# Mutating a minibinder against a radical SAM protein

The target was a radical SAM protein from Turicimonas muris, possibly a single domain of it.

Target sequence: LENLLKKRIGLIDGVVFSGGEPLTDPALYEAVQTAKKLGYKIGLHTAGMYPHQLREILPFLDWVGLDIKAPLLERDLYEKVVGKRVHIEKVEESLDDLLESGIPFEVRTTAHPDYLSEEQLLALAMQLKERGVREYALQIYREPPMHTQEHPLPRVGSDYPSNEVLKQLESSFDKFTLRRP

Starting minibinder, 67 residues: QRRSFEDAPAYEVEDPDTGRRVLVVRDYAALEDDDSIGLDYTPEELAALDAEGEEPVDTVRNMFRNQ

Predicted starting complex, target first:
């Protein structure tokens, strides 16, 4: 990675660490430090399940996209959406660390009506607002590429979420972004 | 040779409004030299990479919004 970043000095302005979950990669800390020393802005996409690892790199980050999958009080729903056991307390710890850091971040939720009702979207938004989240993005589920062998969820219709819910989400945050397929 | 976009270990994305560019790294272990990185993905390909919240152009905009 270091040689790739050195070759791009003057050609790119930043590096974003993304993928399956960057905080599980033991090489992440060194990669972040290297990119910072080369003068790059540094972004991170994370599901927030590794607060200790996040804290180690947090001083070097310029922006974070934090994925919160479901309302924080609904453990069974959260695990259903993720498809595995989840320690929600770690996600809450990561959120609190970001809120205290002063680093710009956006909370994002991928939504499908089979998993997240409109009532649950509003409950999540209220929880995020009460904690001090200022920027929220709702990302409507997109079918994976046709090369994938997965069993995708049905396409989401244009009526989810309703315009009424969208207006409430927009009014709840300083910045609200809707991302549709 | 350009790799398939779903197999790309990294890609570059530009915010067309500002000209800011970022490298998005998805798999550190699969990174090779510059020739293996797809630089000009279509909007559809970029959206497919964003299936779980990787909105690449918005990520660039967010990183540099307060510049």
């Amino acid at each position: 990675l270091e040689n790739l970043l050195k070759k791009r000095i003057g050609l790119i302005d930043g590096v974003v660490f993304s993928g399956g979950e960057p905080l599980t990669d033991p090489a992440l800390y060194e990669a972040v430090q290297t990119a910072k020393k080369l003068g790059y802005k540094i972004g991170l996409h994370t599901a927030g399940m590794y607060p200790h690892q996040l804290r180690e790199i947090l001083p070097f980050l310029d922006w974070v996209g934090l994925d919160i999958k479901a309302p924080l009080l609904e453990r069974d729903l959260y695990e259903k959406v993720v498809g595995k056991r989840v320690h929600i307390e770690k996600v809450e710890e990561s959120l609190d660390d970001l809120l205290e850091s002063g680093i710009p971040f956006e909370v994002r939720t991928t939504a499908h009506p089979d998993y997240l009702s409109e009532e649950q979207l509003l409950a999540l938004a209220m929880q995020l607002k009460e904690r001090g989240v200022r920027e929220y993005a709702l990302q409507i589920y997109r079918e994976p590429p046709m090369h994938t062998q997965e069993h995708p969820l049905p396409r989401v219709g244009s009526d989810y979420p309703s315009n009424e819910v969208l207006k409430q989400l927009e009014s709840s945050f300083d910045k609200f972004t809707l991302r549709r397929p | 040779q350009r790799r398939s976009f779903e197999d790309a270990p990294a890609y570059e994305v530009e915010d067309p409004d500002t000209g800011r560019r970022v490298l998005v790294v998805r798999d550190y272990a699969a990174l090779e030299d510059d020739d293996s990185i797809g630089l000009d993905y279509t909007p559809e390909e970029l959206a497919a990479l964003d299936a779980e919240g990787e909105e690449p152009v918005d990520t660039v905009r967010n990183m540099f919004r307060n510049q």

The site ran along the target strand from Gly14 to Phe17. Nearby lay a hydrophobic patch including Leu1, Leu28 and Ala31, and a sheet surface bearing Lys41, His45, Trp63 and Arg108. The binder paired its second strand with the target strand, reached the patch with a loop, and laid its second helix across the sheet. All structures and binding effects described here were computed, not measured.

## 1. Pro56→Ile

Pro56→Ile was predicted to strengthen binding over the starting design. In the binder's second helix, proline had made no lasting contact, whereas isoleucine rested against target His45. Proline lacks the backbone NH used in helical hydrogen bonds, so its removal may have mattered as much as the new contact. This candidate became the working design.

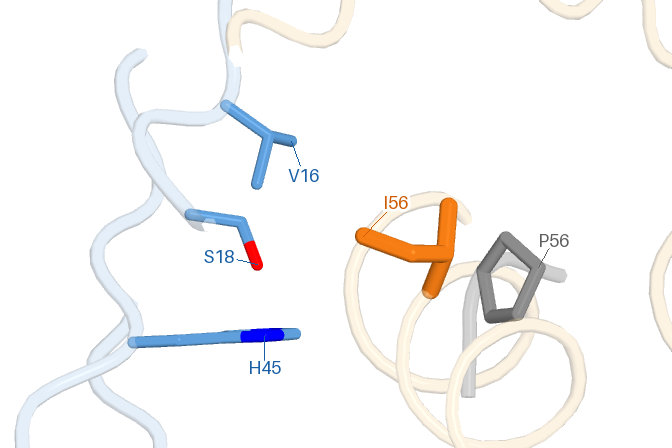
Pro56→Ile near target Val16, Ser18 and His45, with the old side chain gray, the new one orange and target residues blue. In every panel, a dashed line is a polar contact in that particular model; the text follows the consensus of the predictions, so the two can differ.

## 2. Glu6→Met

Glu6→Met came out behind the working design in the prediction and was dropped. The loop glutamate had grazed target Pro145 and Met146, while methionine lay against target Leu1 in a shifted pose. Binder Phe5 moved onto the hydrophobic patch, and binder Leu31 left target Leu1 and Leu4. The new packing apparently did not repay what was lost.

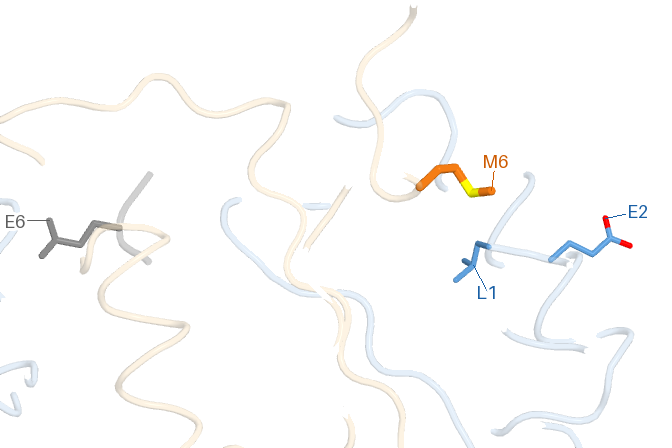
Glu6→Met near target Leu1 and Glu2, with the old binder overlaid on the new pose.

## 3. Glu6→Met + Arg26→Met

The calculation disfavored Glu6→Met + Arg26→Met, and neither was kept. In the loop after the binder's second strand, Met26 touched target Ser18 as well as Gly19, which arginine had already reached. Binder Met6 again met target Leu1 in a shifted pose, so the added mutation did not rescue it.

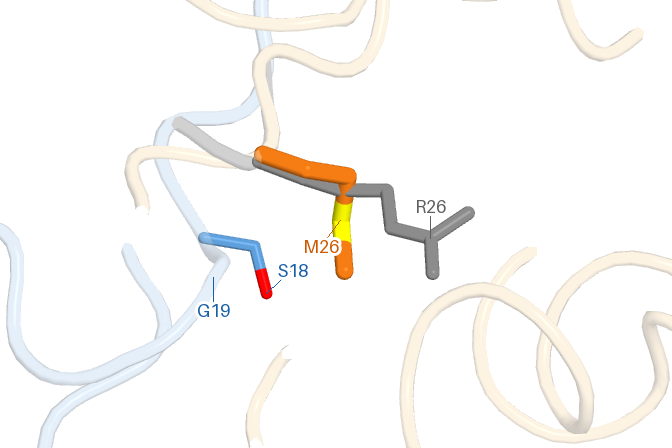
Arg26→Met beside target Ser18 and Gly19.

## 4. Leu23→Trp

Leu23→Trp was predicted to weaken binding, so leucine stayed. This second-strand position kept its backbone hydrogen bonds to target Gly14 and Val16, and the indole added packing against target Leu4 and Ile12. However, the binder shifted and its Leu31 lost contacts, perhaps because the larger ring needed more room.

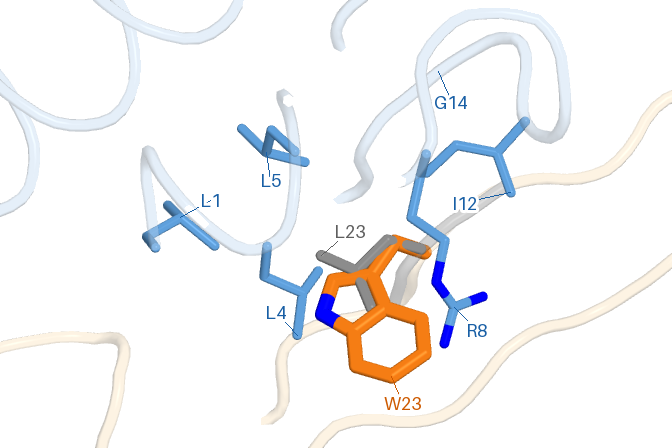
Leu23→Trp among target Leu1, Leu4, Leu5, Arg8, Ile12 and Gly14.

## 5. Met63→Trp

With Met63→Trp, the candidate fell behind in the prediction and was set aside. Methionine in the second helix had lain against target Gly14, Val16, Lys41 and Ile42. Tryptophan gave up Gly14 and reached target Gly43, Asp62 and Trp63, while binder Val22 lost target Val16. A flexible side chain probably fitted this surface better than a broad, rigid ring.

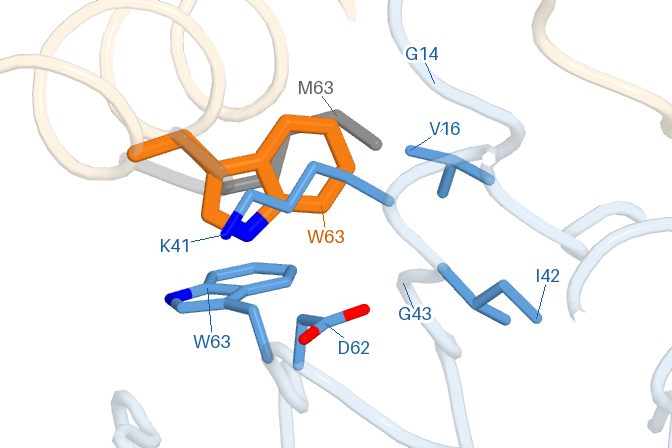
Met63→Trp with target Gly14, Val16, Lys41, Ile42, Gly43, Asp62 and Trp63.

## 6. Arg21→Tyr

Arg21→Tyr was disfavored by the calculation and discarded. On the second strand, tyrosine preserved the packing with target Ile12 and the backbone pairing with target Asp13, but lost arginine's additional hydrogen bond to Asp13. The pose also shifted, bringing binder Phe5 onto the hydrophobic patch. The lost bond may have helped hold the strand in place.

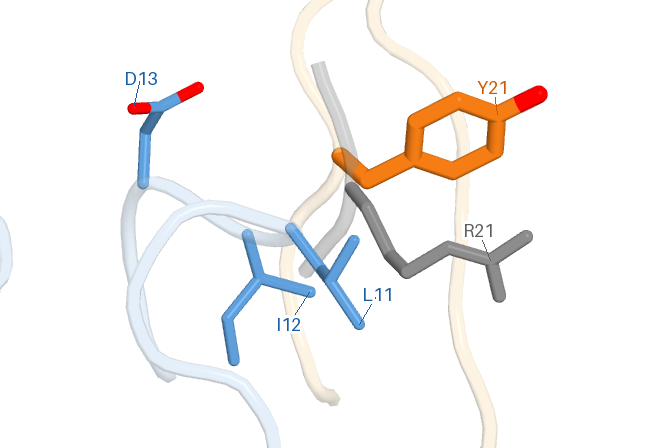
Arg21→Tyr beside target Leu11, Ile12 and Asp13.

## 7. Ala51→Glu + Thr59→Ile

Ala51→Glu + Thr59→Ile came out far behind in the prediction, and both were dropped. Thr59, in the second helix, had hydrogen-bonded to target His45 and Arg108. Isoleucine, lacking a hydroxyl, lost both bonds and the contact with target Trp63. Binder Ala51 had brushed target Arg142 from a loop, whereas glutamate found no steady partner, and the pose shifted. The lost hydrogen bonds were a plausible cause, but neither mutation was tested alone.

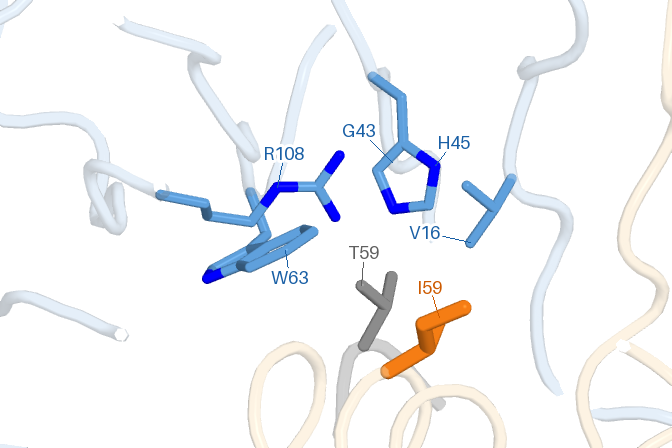
Thr59→Ile among target Val16, Gly43, His45, Trp63 and Arg108.

## 8. Tyr28→Leu

The calculation favored Tyr28→Leu, which entered the working design. The loop tyrosine had contacted target Leu1, Asp25, Ala27 and Ala31. Leucine kept these and also reached the target's own Leu28, suggesting that a compact aliphatic side chain settled into this largely hydrophobic patch better than a long phenol.

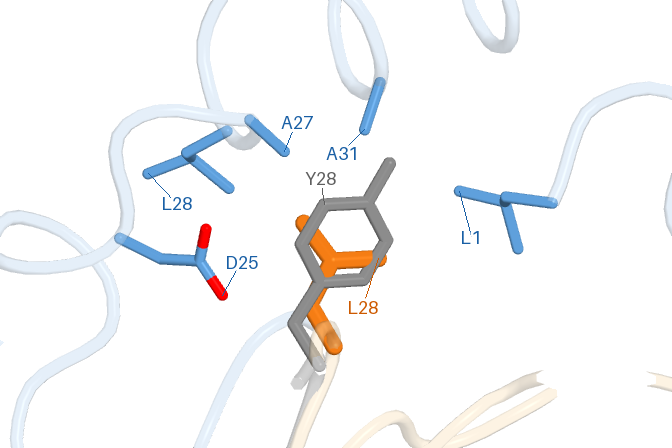
Tyr28→Leu against target Leu1, Asp25, Ala27, Leu28 and Ala31.

## 9. Arg20→Phe

Arg20→Phe left predicted binding about the same, so arginine remained. This second-strand position lost its salt bridge to target Asp13, but the ring lay against both Asp13 and target Lys41. Added packing may have offset the missing charge pair.

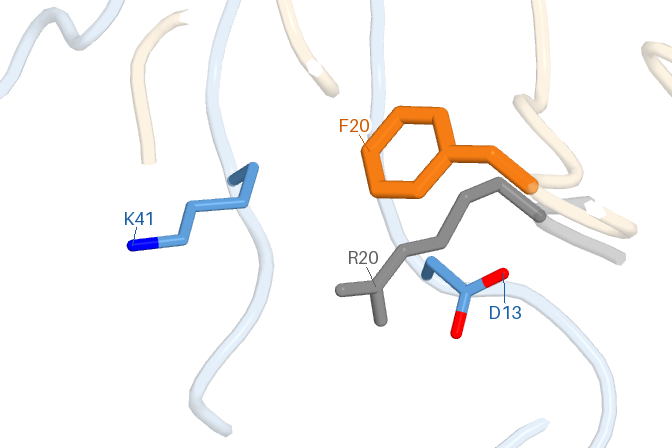
Arg20→Phe beside target Asp13 and Lys41.

## 10. Glu12→Phe + Asp50→Thr

Glu12→Phe + Asp50→Thr came out ahead in the prediction, and both were carried forward. On the binder's first strand, phenylalanine traded a salt bridge with target Arg8 for packing against Arg8 and Ile12. In the loop before the second helix, threonine lost aspartate's backbone hydrogen bond to target Arg142 and only skimmed target Pro145. An aromatic ring can lie well along an arginine side chain, but this candidate could not show which mutation helped.

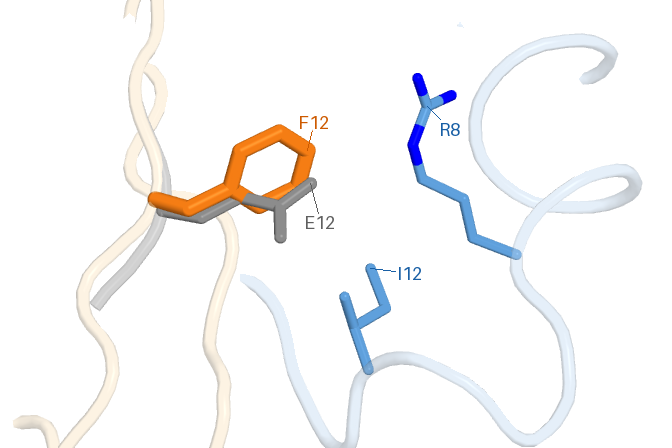
Glu12→Phe beside target Arg8 and Ile12.

## 11. Phe12→Glu + Asp40→Val

Phe12→Glu + Asp40→Val was computed to be about level with the working design and was not adopted. Glutamate restored the salt bridge to target Arg8, while binder loop position 40 made no steady contact with either side chain. This suggested that Phe12 was dispensable and that Thr50 might have contributed earlier, although Val40 clouded the comparison.

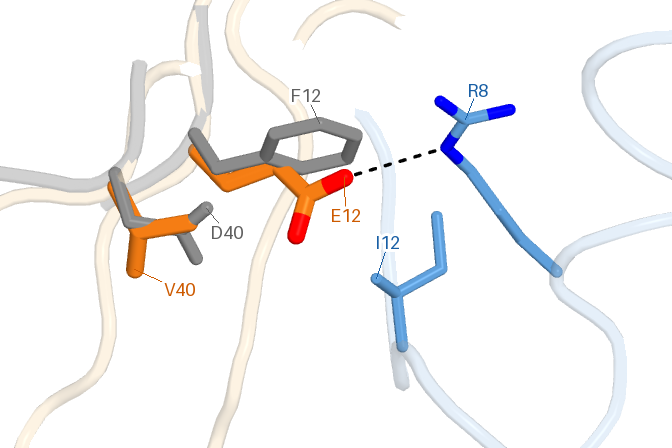
Phe12→Glu + Asp40→Val, with target Arg8 and Ile12.

## 12. Ala47→Glu

Ala47→Glu made little difference to predicted binding, and alanine was retained. In the binder's first helix, a backbone hydrogen bond to target Arg142 gave way to a glancing contact. The new negative charge formed no salt bridge with that arginine.

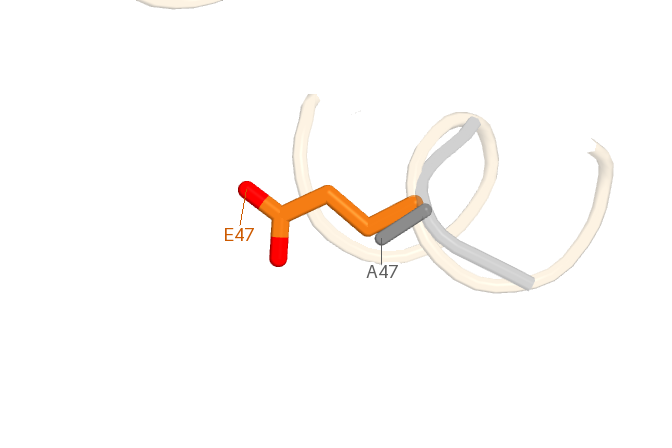
Ala47→Glu, with no target residue near enough to be drawn.

## 13. Asp34→Glu

The calculation was essentially indifferent to Asp34→Glu, which was not kept. The loop aspartate had touched target Leu4 and formed salt bridges with target Lys7 and Arg8. The longer glutamate held only Arg8, but a bridge gained between binder Glu54 and target Arg142 may have compensated.

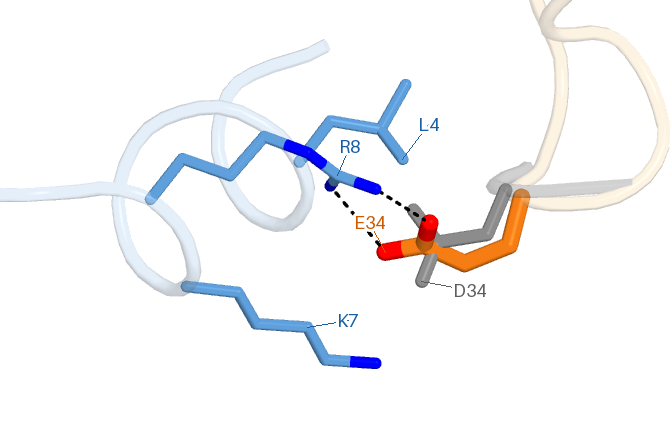
Asp34→Glu near target Leu4, Lys7 and Arg8.

## 14. Ile56→Thr

Ile56→Thr came out roughly even in the prediction, so isoleucine stayed. By now isoleucine made only marginal contact with target His45, and threonine sat against it without a clear benefit. This fitted the idea that the earlier gain owed more to removing proline than to isoleucine itself.

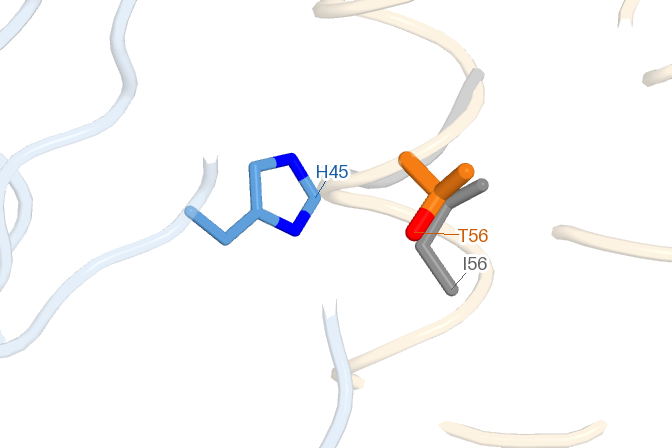
Ile56→Thr beside target His45.

## 15. Glu6→Ile

With Glu6→Ile, predicted binding was largely unchanged, and glutamate was kept. The loop's contact moved from target Met146 to neighboring Pro145, apparently an even trade. Unlike methionine in an earlier working design, this hydrophobic residue did not relocate to target Leu1.

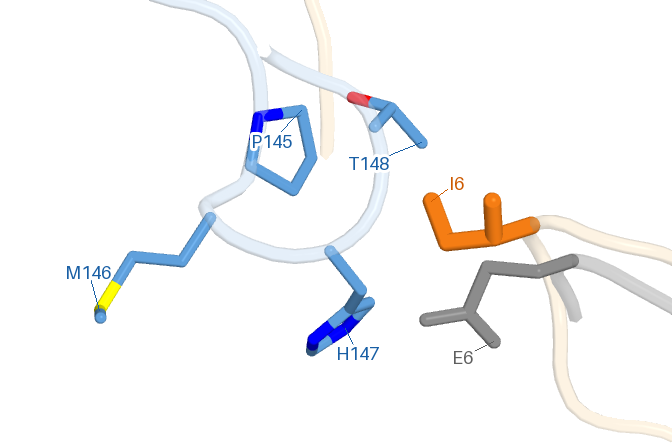
Glu6→Ile near target Pro145, Met146, His147 and Thr148.

## 16. Glu6→Ala

Glu6→Ala was neither favored nor disfavored by the calculation and was left out. Alanine lost the packing against target Met146 and only grazed target His147, suggesting that the glutamate's contact contributed little.

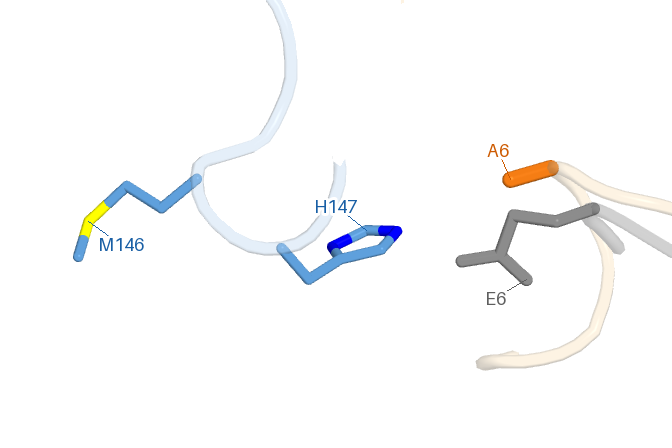
Glu6→Ala near target Met146 and His147.

## 17. Arg20→Lys

Arg20→Lys roughly tied with the working design in the prediction and was not taken up. Lysine still touched target Asp13 but formed no salt bridge. Together with the phenylalanine result, this implied that the bridge was not essential.

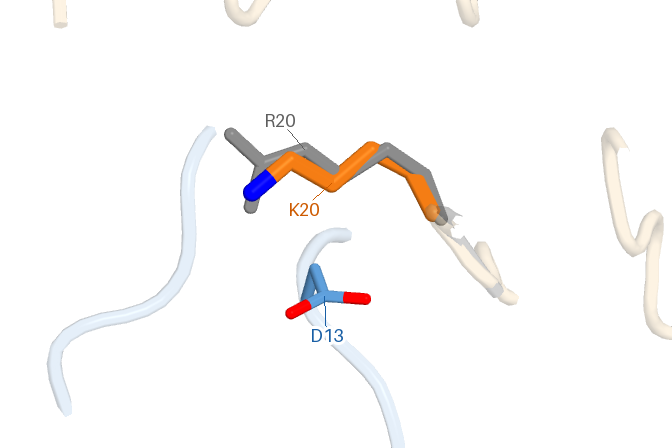
Arg20→Lys beside target Asp13.

## 18. Arg26→Lys

Arg26→Lys had no clear effect on predicted binding, and the working design stood. Both side chains merely skimmed the target loop at Ser18, Gly19 and Gly20, so this conservative swap probably had little to disturb.

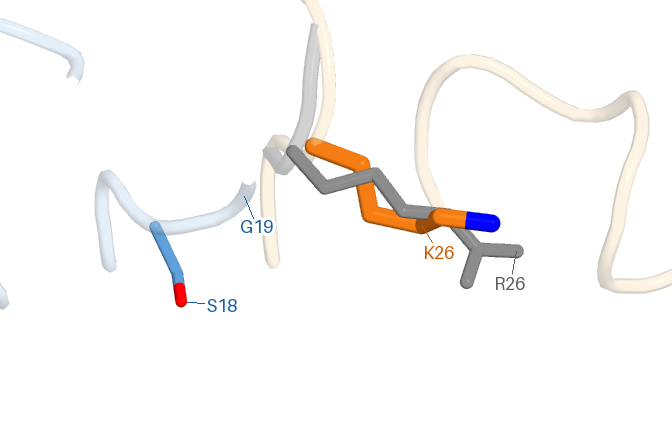
Arg26→Lys near target Ser18 and Gly19.

## The final design and what the target wants

The best design was candidate 10, carrying Glu12→Phe + Tyr28→Leu + Asp50→Thr + Pro56→Ile. It came out far ahead of the start in the prediction, with a confidently modelled interface.

Final sequence: QRRSFEDAPAYFVEDPDTGRRVLVVRDLAALEDDDSIGLDYTPEELAALTAEGEEIVDTVRNMFRNQ

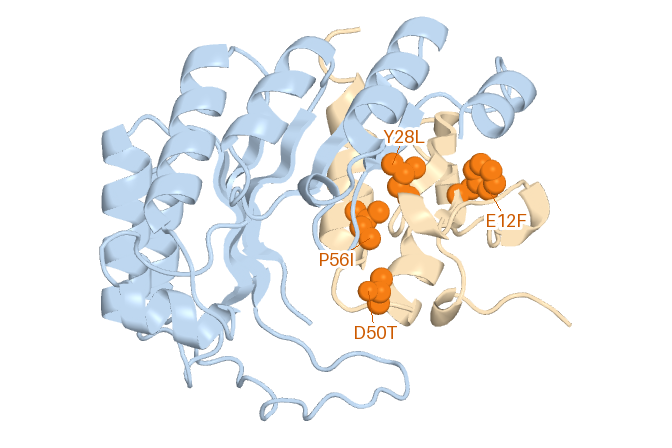
The final complex, with the target pale blue, the binder pale orange and side chains that differ from the start as orange spheres.

The predictions favored a binder whose Arg21, Leu23 and Val25 paired through their backbones with the target stretch from Asp13 to Ser18. Beside that strand, they preferred leucine to tyrosine at binder position 28, facing the hydrophobic patch. In the second helix, they favored a residue other than proline at 56 and flexible methionine over tryptophan at 63. Threonine at 59, hydrogen-bonding to target His45 and Arg108, probably mattered too, though it was changed only in a pair.

Binder positions 20, 26, 34 and 47 tolerated the single substitutions tried, and position 12 appeared to accept either a ring or an acid opposite target Arg8. Position 6 accepted isoleucine or alanine. The calculations argued against methionine at 6, tyrosine at 21, tryptophan at 23 or 63, and Ala51→Glu + Thr59→Ile. Most of these came with a shifted pose, so the predictions favored side chains that fitted the existing arrangement over those that gained contacts by disturbing it.